# A nanobody against a cyanobacterial anti-sigma factor antagonist

How does a protein grip a surface where greasy side chains lie among polar groups? Burying the former pays, but burying the latter without a partner costs. That was the problem posed by a largely helical site on an anti-sigma factor antagonist from Cyanophyceae. Every structure and binding effect here was predicted in silico, and none was measured.

The target: MIKVIELSGILDGTQVDAFHQQIGEALETGASVILVDLEKVTFMDSSGLGALASAHKKVRAAGKRLSFCSIGEQVKILFELTSMDQVFEVFPNREAFDQTVLSGAVS

The starting nanobody: QVQLQESGGGLVQPGGSLRLSCAASGFTSSILVLRWYRQAPGEEREFVAFIWWTLDLSNYADSVKGRFTISRDNGKNTLYLQMNSLKPEDTAVYFCVAVLKTFEQSWGQGTQVTVSS

Here is the predicted structure of the unmutated complex.
């Protein structure tokens, strides 16, 4: 089962609790893959990045897959600066994610 | 406003081990991620490993995976790199780098590691 979480606007400390709740709920409802769609995120600070990293740890600890898609340039730069580009599975858009999941590719 | 000082480098034979330390001082609560880089003569700096300051999240370059271990002691504001099974190609100046919550970077001065018989 795939759960899509769409984030928007400024991904900062004000969104952390709600995002963590969404991740927890997705795992509790039996999601095997969680996609975080960042298309509408225009800016991210260190609290936002920390929330994404914490979610990655939590989902991986549950033996599930967490992926991201549609990151903007500012987010991409932050992933690179913090080496999260070596950790996070990032797709260019939702269509690319769907093609990978429907083909049964494993990451 | 974070200062980094590396230590523990030296000359070691192939197959040997070294433990590098990176002491952080100043406003260390601003540290987000710590990284080890290395630079051999005439080469570009190469990523070695990273660790998040407060999260249990770390990873390694493929060239060192299984041989090097990054760790930290937040109580001592110190980052470590345990290097085992050292090879001549590990010869380089090793730098620790702090990425701050502002996403600014602070670099240490480096410590020389030489692997030679």
């Amino acid at each position: 089962m795939i759960k899509v979480i769409e984030l928007s606007g400024i991904l900062d400390g004000t969104q952390v609790d709600a995002f963590h709740q969404q991740i927890g709920e997705a795992l509790e409802t039996g999601a095997s893959v969680i996609l975080v769609d960042l298309e509408k995120v225009t800016f991210m600070d260190s609290s936002g990045l920390g929330a994404l990293a914490s979610a990655h740890k939590k989902v991986r600890a549950a033996g599930k897959r967490l992926s991201f898609c549609s990151i903007g340039e500012q987010v991409k730069i932050l992933f690179e600066l913090t080496s999260m580009d070596q950790v996070f599975e990032v797709f260019p858009n939702r269509e690319a994610f769907d093609q990978t999941v429907l083909s049964g590719a494993v990451s | 406003q974070v200062q980094l000082q590396e230590s523990g480098g030296g000359l070691v034979q192939p197959g040997g081990s070294l433990r590098l330390s990176c002491a952080a001082s100043g406003f260390t609560s601003s540290i987000l991620v710590l990284r080890w880089y290395r630079q051999a003569p005439g080469e570009e700096r190469e990523f070695v490993a990273f660790i998040w300051w407060t999260l249990d999240l770390s990873n390694y370059a493929d060239s060192v995976k299984g041989r090097f271990t990054i760790s930290r002691d937040n109580g001592k504001n110190t980052l470590y790199l345990q290097m085992n099974s050292l090879k001549p190609e590990d010869t380089a100046v090793y730098f620790c780098v702090a990425v701050l919550k502002t996403f600014e970077q602070s670099w240490g001065q480096g410590t020389q590691v030489t692997v030679s018989s």

Numbering runs sequentially along each chain, without an antibody scheme. Substitutions were always in the nanobody, and each variant was compared with the parent sequence, the best design up to that point.

## CDR2 and the helical face

The opening variant, L32M, F50V and K101I, matched the parent sequence in silico and was set aside. Met32 in CDR1 traded the target's Ser46 for Leu49, while Ile101 in CDR3 only brushed Ser46. In CDR2, Phe50 had covered the target's Ser83, Met84 and Val87; the smaller valine kept just Ser83. New contacts elsewhere may have compensated.

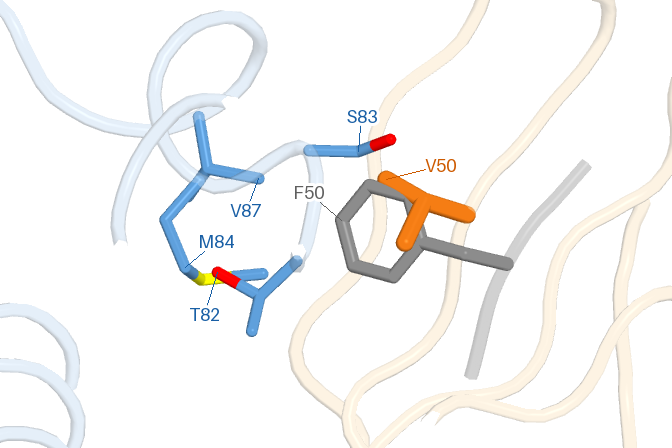
F50V near the target's Thr82, Ser83, Met84 and Val87, with the old side chain gray, the new one orange and target residues blue. Throughout, dashed lines are the polar contacts of just the one model drawn; the text counts only contacts that most of the models share.

L32V, W52I and L55Y underperformed badly in silico, yielding no reliable binding mode. Trp52 had spread across the target's Leu49, Gly50, Ala53 and Met84. Glycine and alanine leave room for a broad ring, which isoleucine probably could not replace, although the changes beside the target's Ser46 and Ala53 may also have hurt.

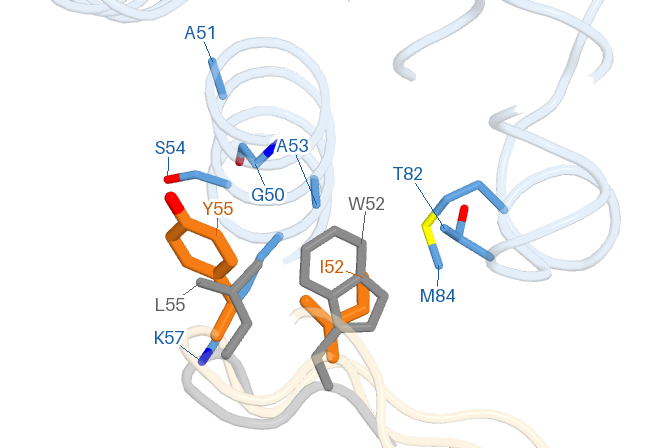
L55Y and W52I beside the target's Gly50, Ala53, Ser54, Lys57 and Met84.

With L55I and L57I, the nanobody outperformed the parent sequence in silico, and both substitutions were kept. Leu55 had rested on the target's Ala53, whereas Ile55 skimmed the helix from Gly50 to Lys57. Ile57 retained the target's Met84 and added Ala53 and Val87, suggesting a better fit to this nonpolar patch.

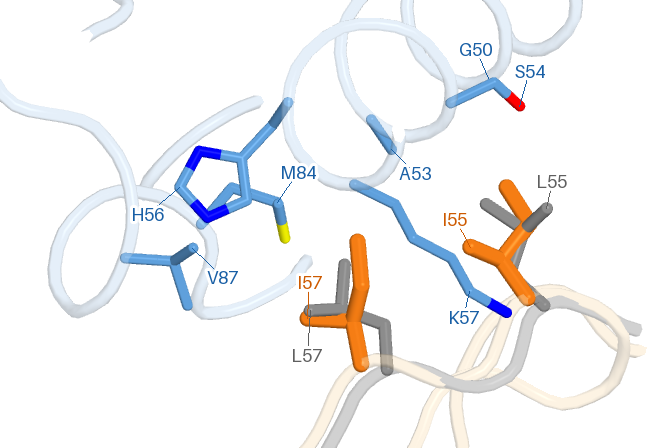
L57I and L55I with the target's Gly50, Ala53, Lys57, Met84 and Val87.

## Around the target's Leu81 and Thr82

V33P, I57L and F103Y underperformed by a wide margin in silico, and the complex could not be modelled with confidence. Phe103 in CDR3 had nestled among the target's Asp45, Ser46, Leu49, Leu78 and Thr82, where an added hydroxyl might be buried unpaired. Proline could equally have distorted the backbone where Val33 met the target's Thr82.

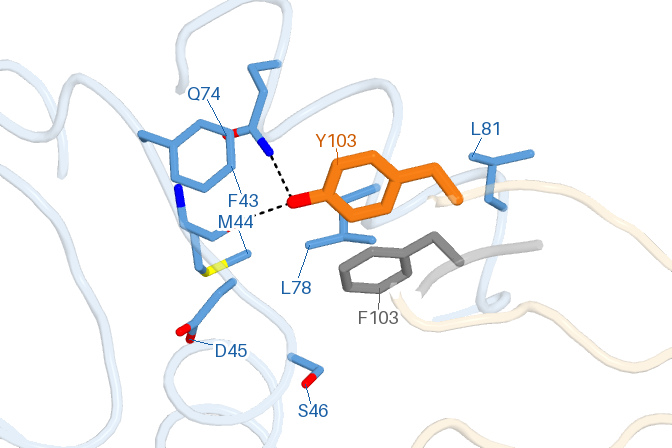
F103Y among the target's Asp45, Ser46, Leu78 and Leu81.

Combining V33S, R35Y and V99N also gave a variant that severely underperformed in silico, with no dependable pose. Arg35 had hydrogen-bonded to the target's Ser83 and Leu81 backbone, while the two valines lay by Leu81 and Thr82. Replacing them with polar residues and introducing a rigid ring plausibly disrupted this corner.

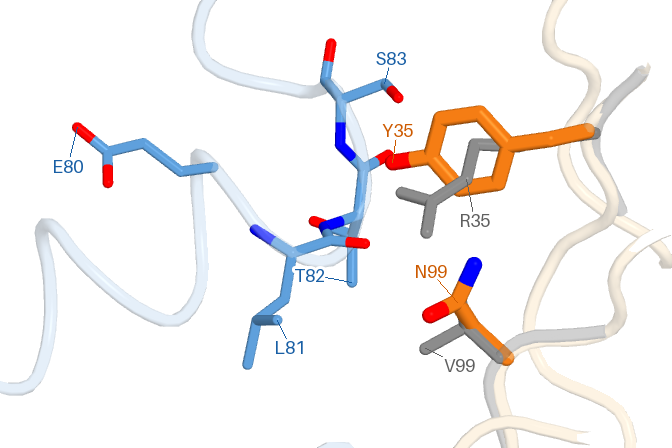
R35Y and V99N, laid onto the earlier design's pose, by the target's Glu80, Leu81, Thr82 and Ser83.

I57L, V99T and E104R outperformed the parent sequence in silico and were carried forward. Val99 had only grazed the target's Leu81 and Thr82. Threonine, similar in shape but bearing a hydroxyl, sat against Leu81 and hydrogen-bonded to its backbone, and Arg35 gained a bond to the target's Glu80 backbone. Leu57 gave up the target's Val87, and position 104 made no lasting contact before or after. The threonine was an attractive explanation, but was never tested alone.

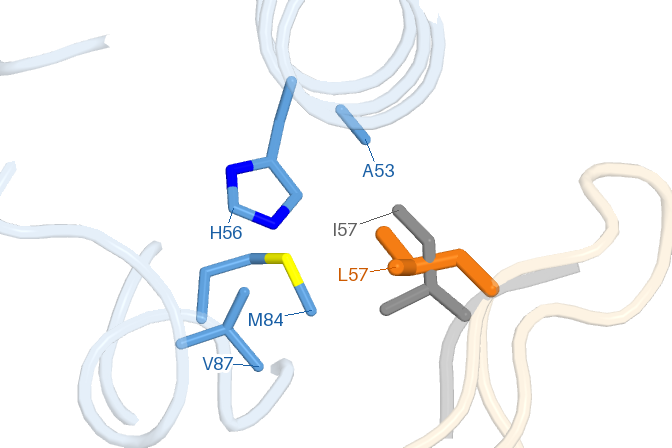
I57L next to the target's Ala53, His56, Met84 and Val87.

## The flanks, from the target's Ser46 to Val87

The pair L32N and D56E fell far short, underperforming in silico. Leu32 had leaned on the target's Ser46, while the polar asparagine only hovered near Ser46, Leu49 and Thr82. Asp56 had packed against the target's Lys57 and formed a salt bridge with it; here glutamate preserved only a backbone hydrogen bond.

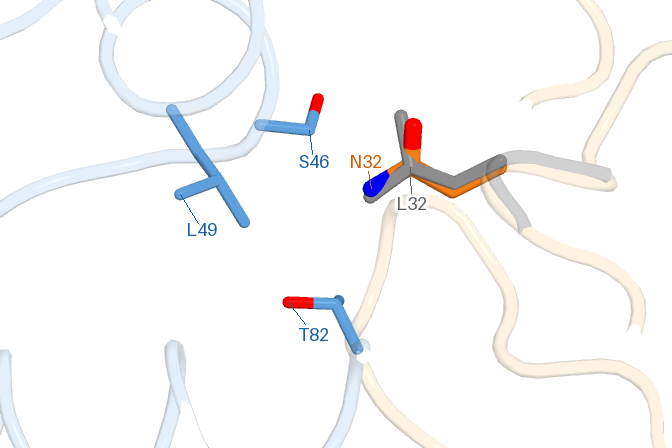
L32N near the target's Ser46, Leu49 and Thr82.

A variant bearing F50W, N59A and K101L heavily underperformed in silico. Trp50 held the target's Met84 and Val87 but lost Ser83, and neighbouring Leu57 lost Met84, perhaps crowded by the larger ring. Ala59 still met the target's Val87, as asparagine had, while Leu101 loosened its contact with the target's Ser46.

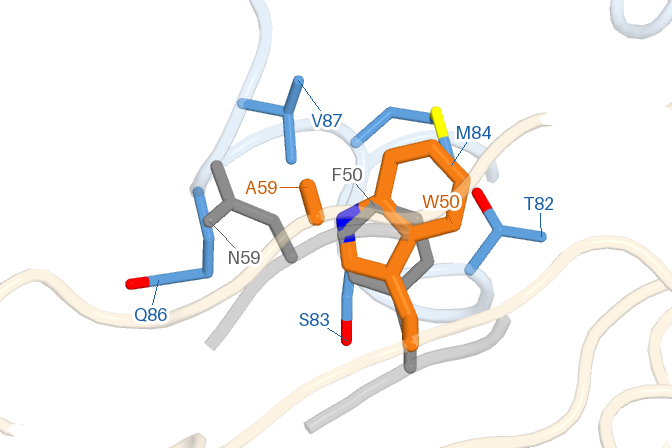
F50W and N59A facing the target's Ser83, Met84, Gln86 and Val87.

V33I with K101R underperformed in silico, though less drastically. Ile33 stayed on the target's Thr82, and Arg101 scarcely reached Ser46. Nearby, Arg35 lost its bond to the target's Glu80, and Thr99 and Gln105 stopped packing against Leu81. An extra carbon at position 33 may have nudged the surfaces apart.

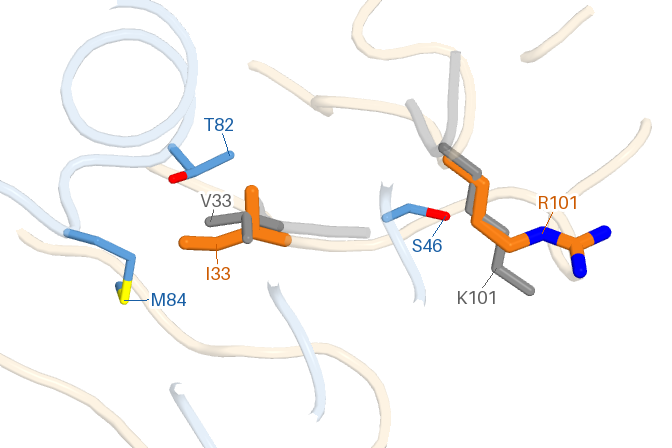
V33I and K101R with the target's Ser46, Thr82 and Met84.

Together, D56S, L57A and F103R greatly underperformed in silico, leaving no credible docking arrangement. They removed the charge partner of the target's Lys57, trimmed the side chain covering Ala53 and Met84, and put a cation where phenylalanine had met Leu49 and Leu78. Any of these could have been costly.

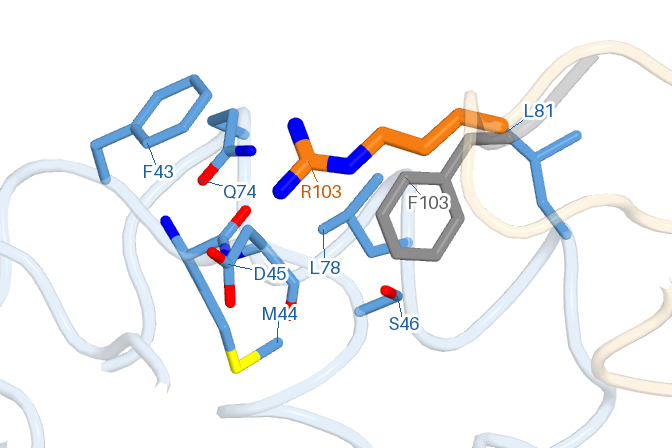
F103R, laid onto the earlier design's pose, among the target's Asp45, Ser46, Leu78 and Leu81.

The substitutions L32R, L57F and F103Y likewise underperformed sharply in silico, with no trustworthy placement. Each enlarged a residue already in contact: Leu32 at the target's Ser46, Leu57 at Ala53 and Met84, and Phe103 at Leu49 and Leu78. Crowding was a reasonable suspect.

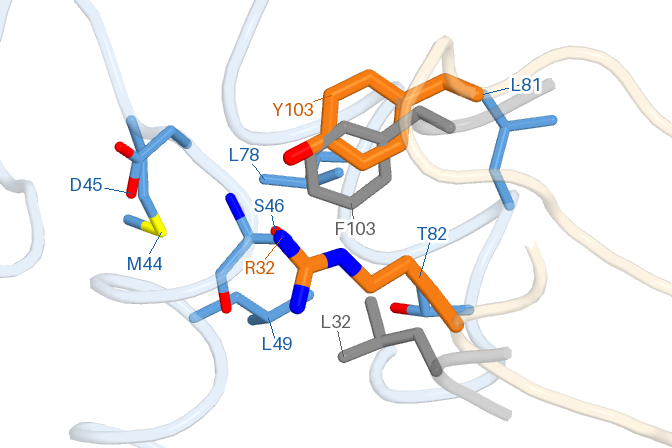
F103Y and L32R by the target's Asp45, Ser46, Leu49, Leu78 and Thr82.

L32F, F50S and D56G underperformed the parent sequence by a large margin in silico. Phe32 reached beyond the target's Ser46 to Leu49, Gly50 and Thr82, but Ser50 left Ser83 and Met84 thinly covered, Gly56 could not pair with Lys57, and Trp52 slipped off the target's Gly50. A gain in one place apparently did not repay these losses.

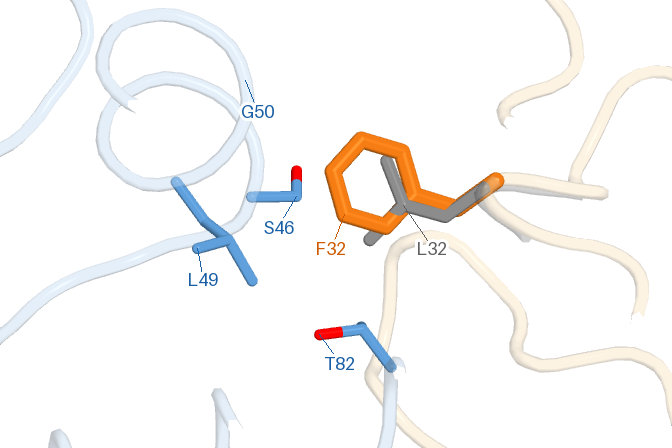
L32F against the target's Ser46, Leu49, Gly50 and Thr82.

The variant with L32K, V33L and L57M substantially underperformed in silico. Lys32 added a hydrogen bond to the target's Ser46 backbone, Leu33 kept Thr82, and Met57 extended to His56. Yet Arg35 again lost the target's Glu80, and Thr99 its packing on Leu81, echoing the earlier enlargement of Val33.

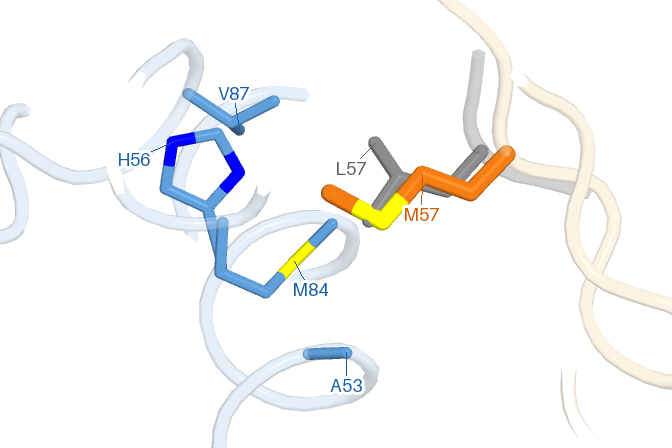
L57M beside the target's Ala53, His56, Met84 and Val87.

## The polar contacts and the rim

R35L and D56E left performance about level in silico, so the parent sequence stayed. Leucine surrendered the arginine's hydrogen bonds to the target's Glu80, Leu81 and Ser83, though Gln105 gained one to the Leu81 backbone. Glu56 kept the salt bridge to the target's Lys57 this time. Arg35 thus seemed replaceable, and D56E alone was unlikely to explain the earlier drop with L32N.

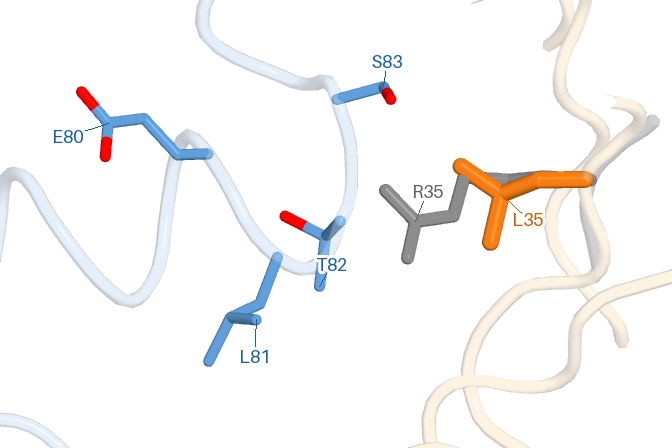
R35L near the target's Glu80, Leu81, Thr82 and Ser83.

W53V, T102D and Q105V outperformed the parent sequence in silico and were adopted. Neither position 53 nor 102 of the nanobody touched the target consistently, before or after, and Val105 met the target's Leu81 more lightly than glutamine had. Lys101 also lost the target's Ser46. The contacts did not account for the gain.

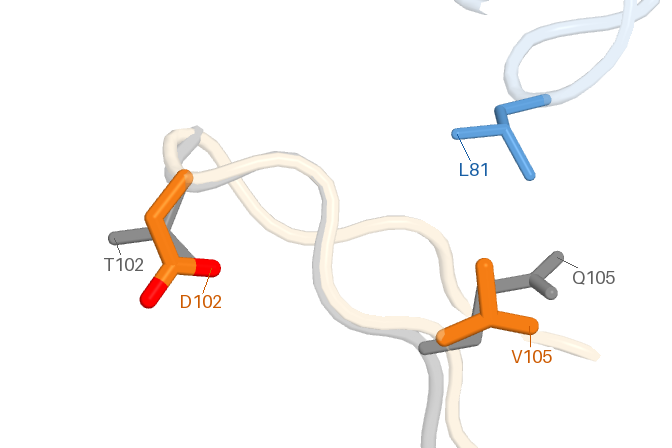
Q105V and T102D with the target's Leu81.

With L34M, W52F and T54S, the design underperformed in silico. Nanobody positions 34 and 54 remained out of steady contact, and Phe52 touched the same target residues as tryptophan had. However, Asp56 lost its salt bridge to the target's Lys57, and Arg35 its bond to Glu80. The smaller ring may have seated CDR2 differently.

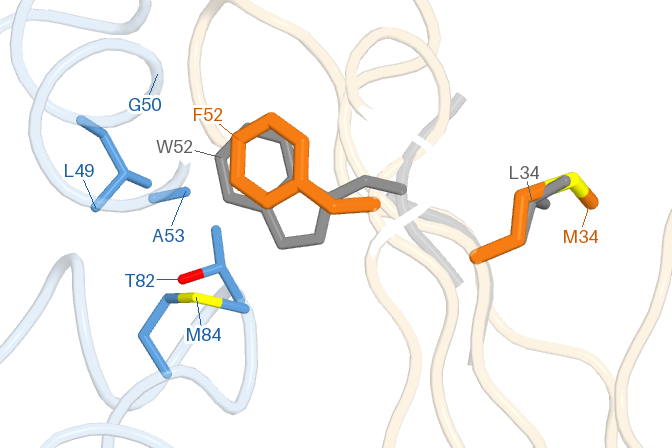
W52F and L34M with the target's Leu49, Gly50, Ala53, Thr82 and Met84.

## The whole interface

The best design carried L55I, V99T, E104R, W53V, T102D and Q105V, with position 57 back at leucine. It far outperformed the starting nanobody in silico, and its interface was modelled with confidence.

Its sequence: QVQLQESGGGLVQPGGSLRLSCAASGFTSSILVLRWYRQAPGEEREFVAFIWVTIDLSNYADSVKGRFTISRDNGKNTLYLQMNSLKPEDTAVYFCVATLKDFRVSWGQGTQVTVSS

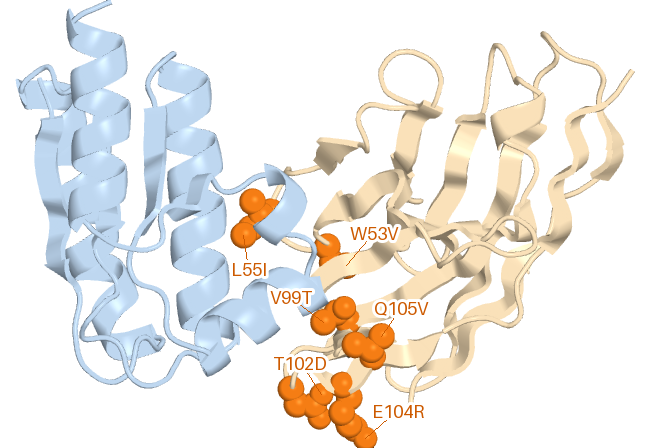
The final complex, with the target pale blue, the nanobody pale orange and side chains that differ from the start as orange spheres.

Since substitutions came in groups, the lessons for single positions remain inferences. The predictions favored an aromatic core: Trp52 over the target's Leu49, Gly50, Ala53 and Met84, and Phe103 against Leu49, Leu78 and Thr82. Phe50 suited the target's Ser83, Met84 and Val87, though valine was tolerated in one combination.

Around that core, they favored modest aliphatic side chains: leucine or methionine at 32, valine at 33, isoleucine at 55, and leucine or isoleucine at 57. The preferred polar contacts were Thr99 to the target's Leu81 backbone and an acidic residue at 56 facing its Lys57, with Arg35 a dispensable partner for the neighbouring backbone.

The predictions argued against enlarging Val33, shrinking Trp52, putting polar or aromatic residues at 32, and giving position 103 a hydroxyl or a charge. They favored a snug fit, with polar groups placed where the target offered a partner.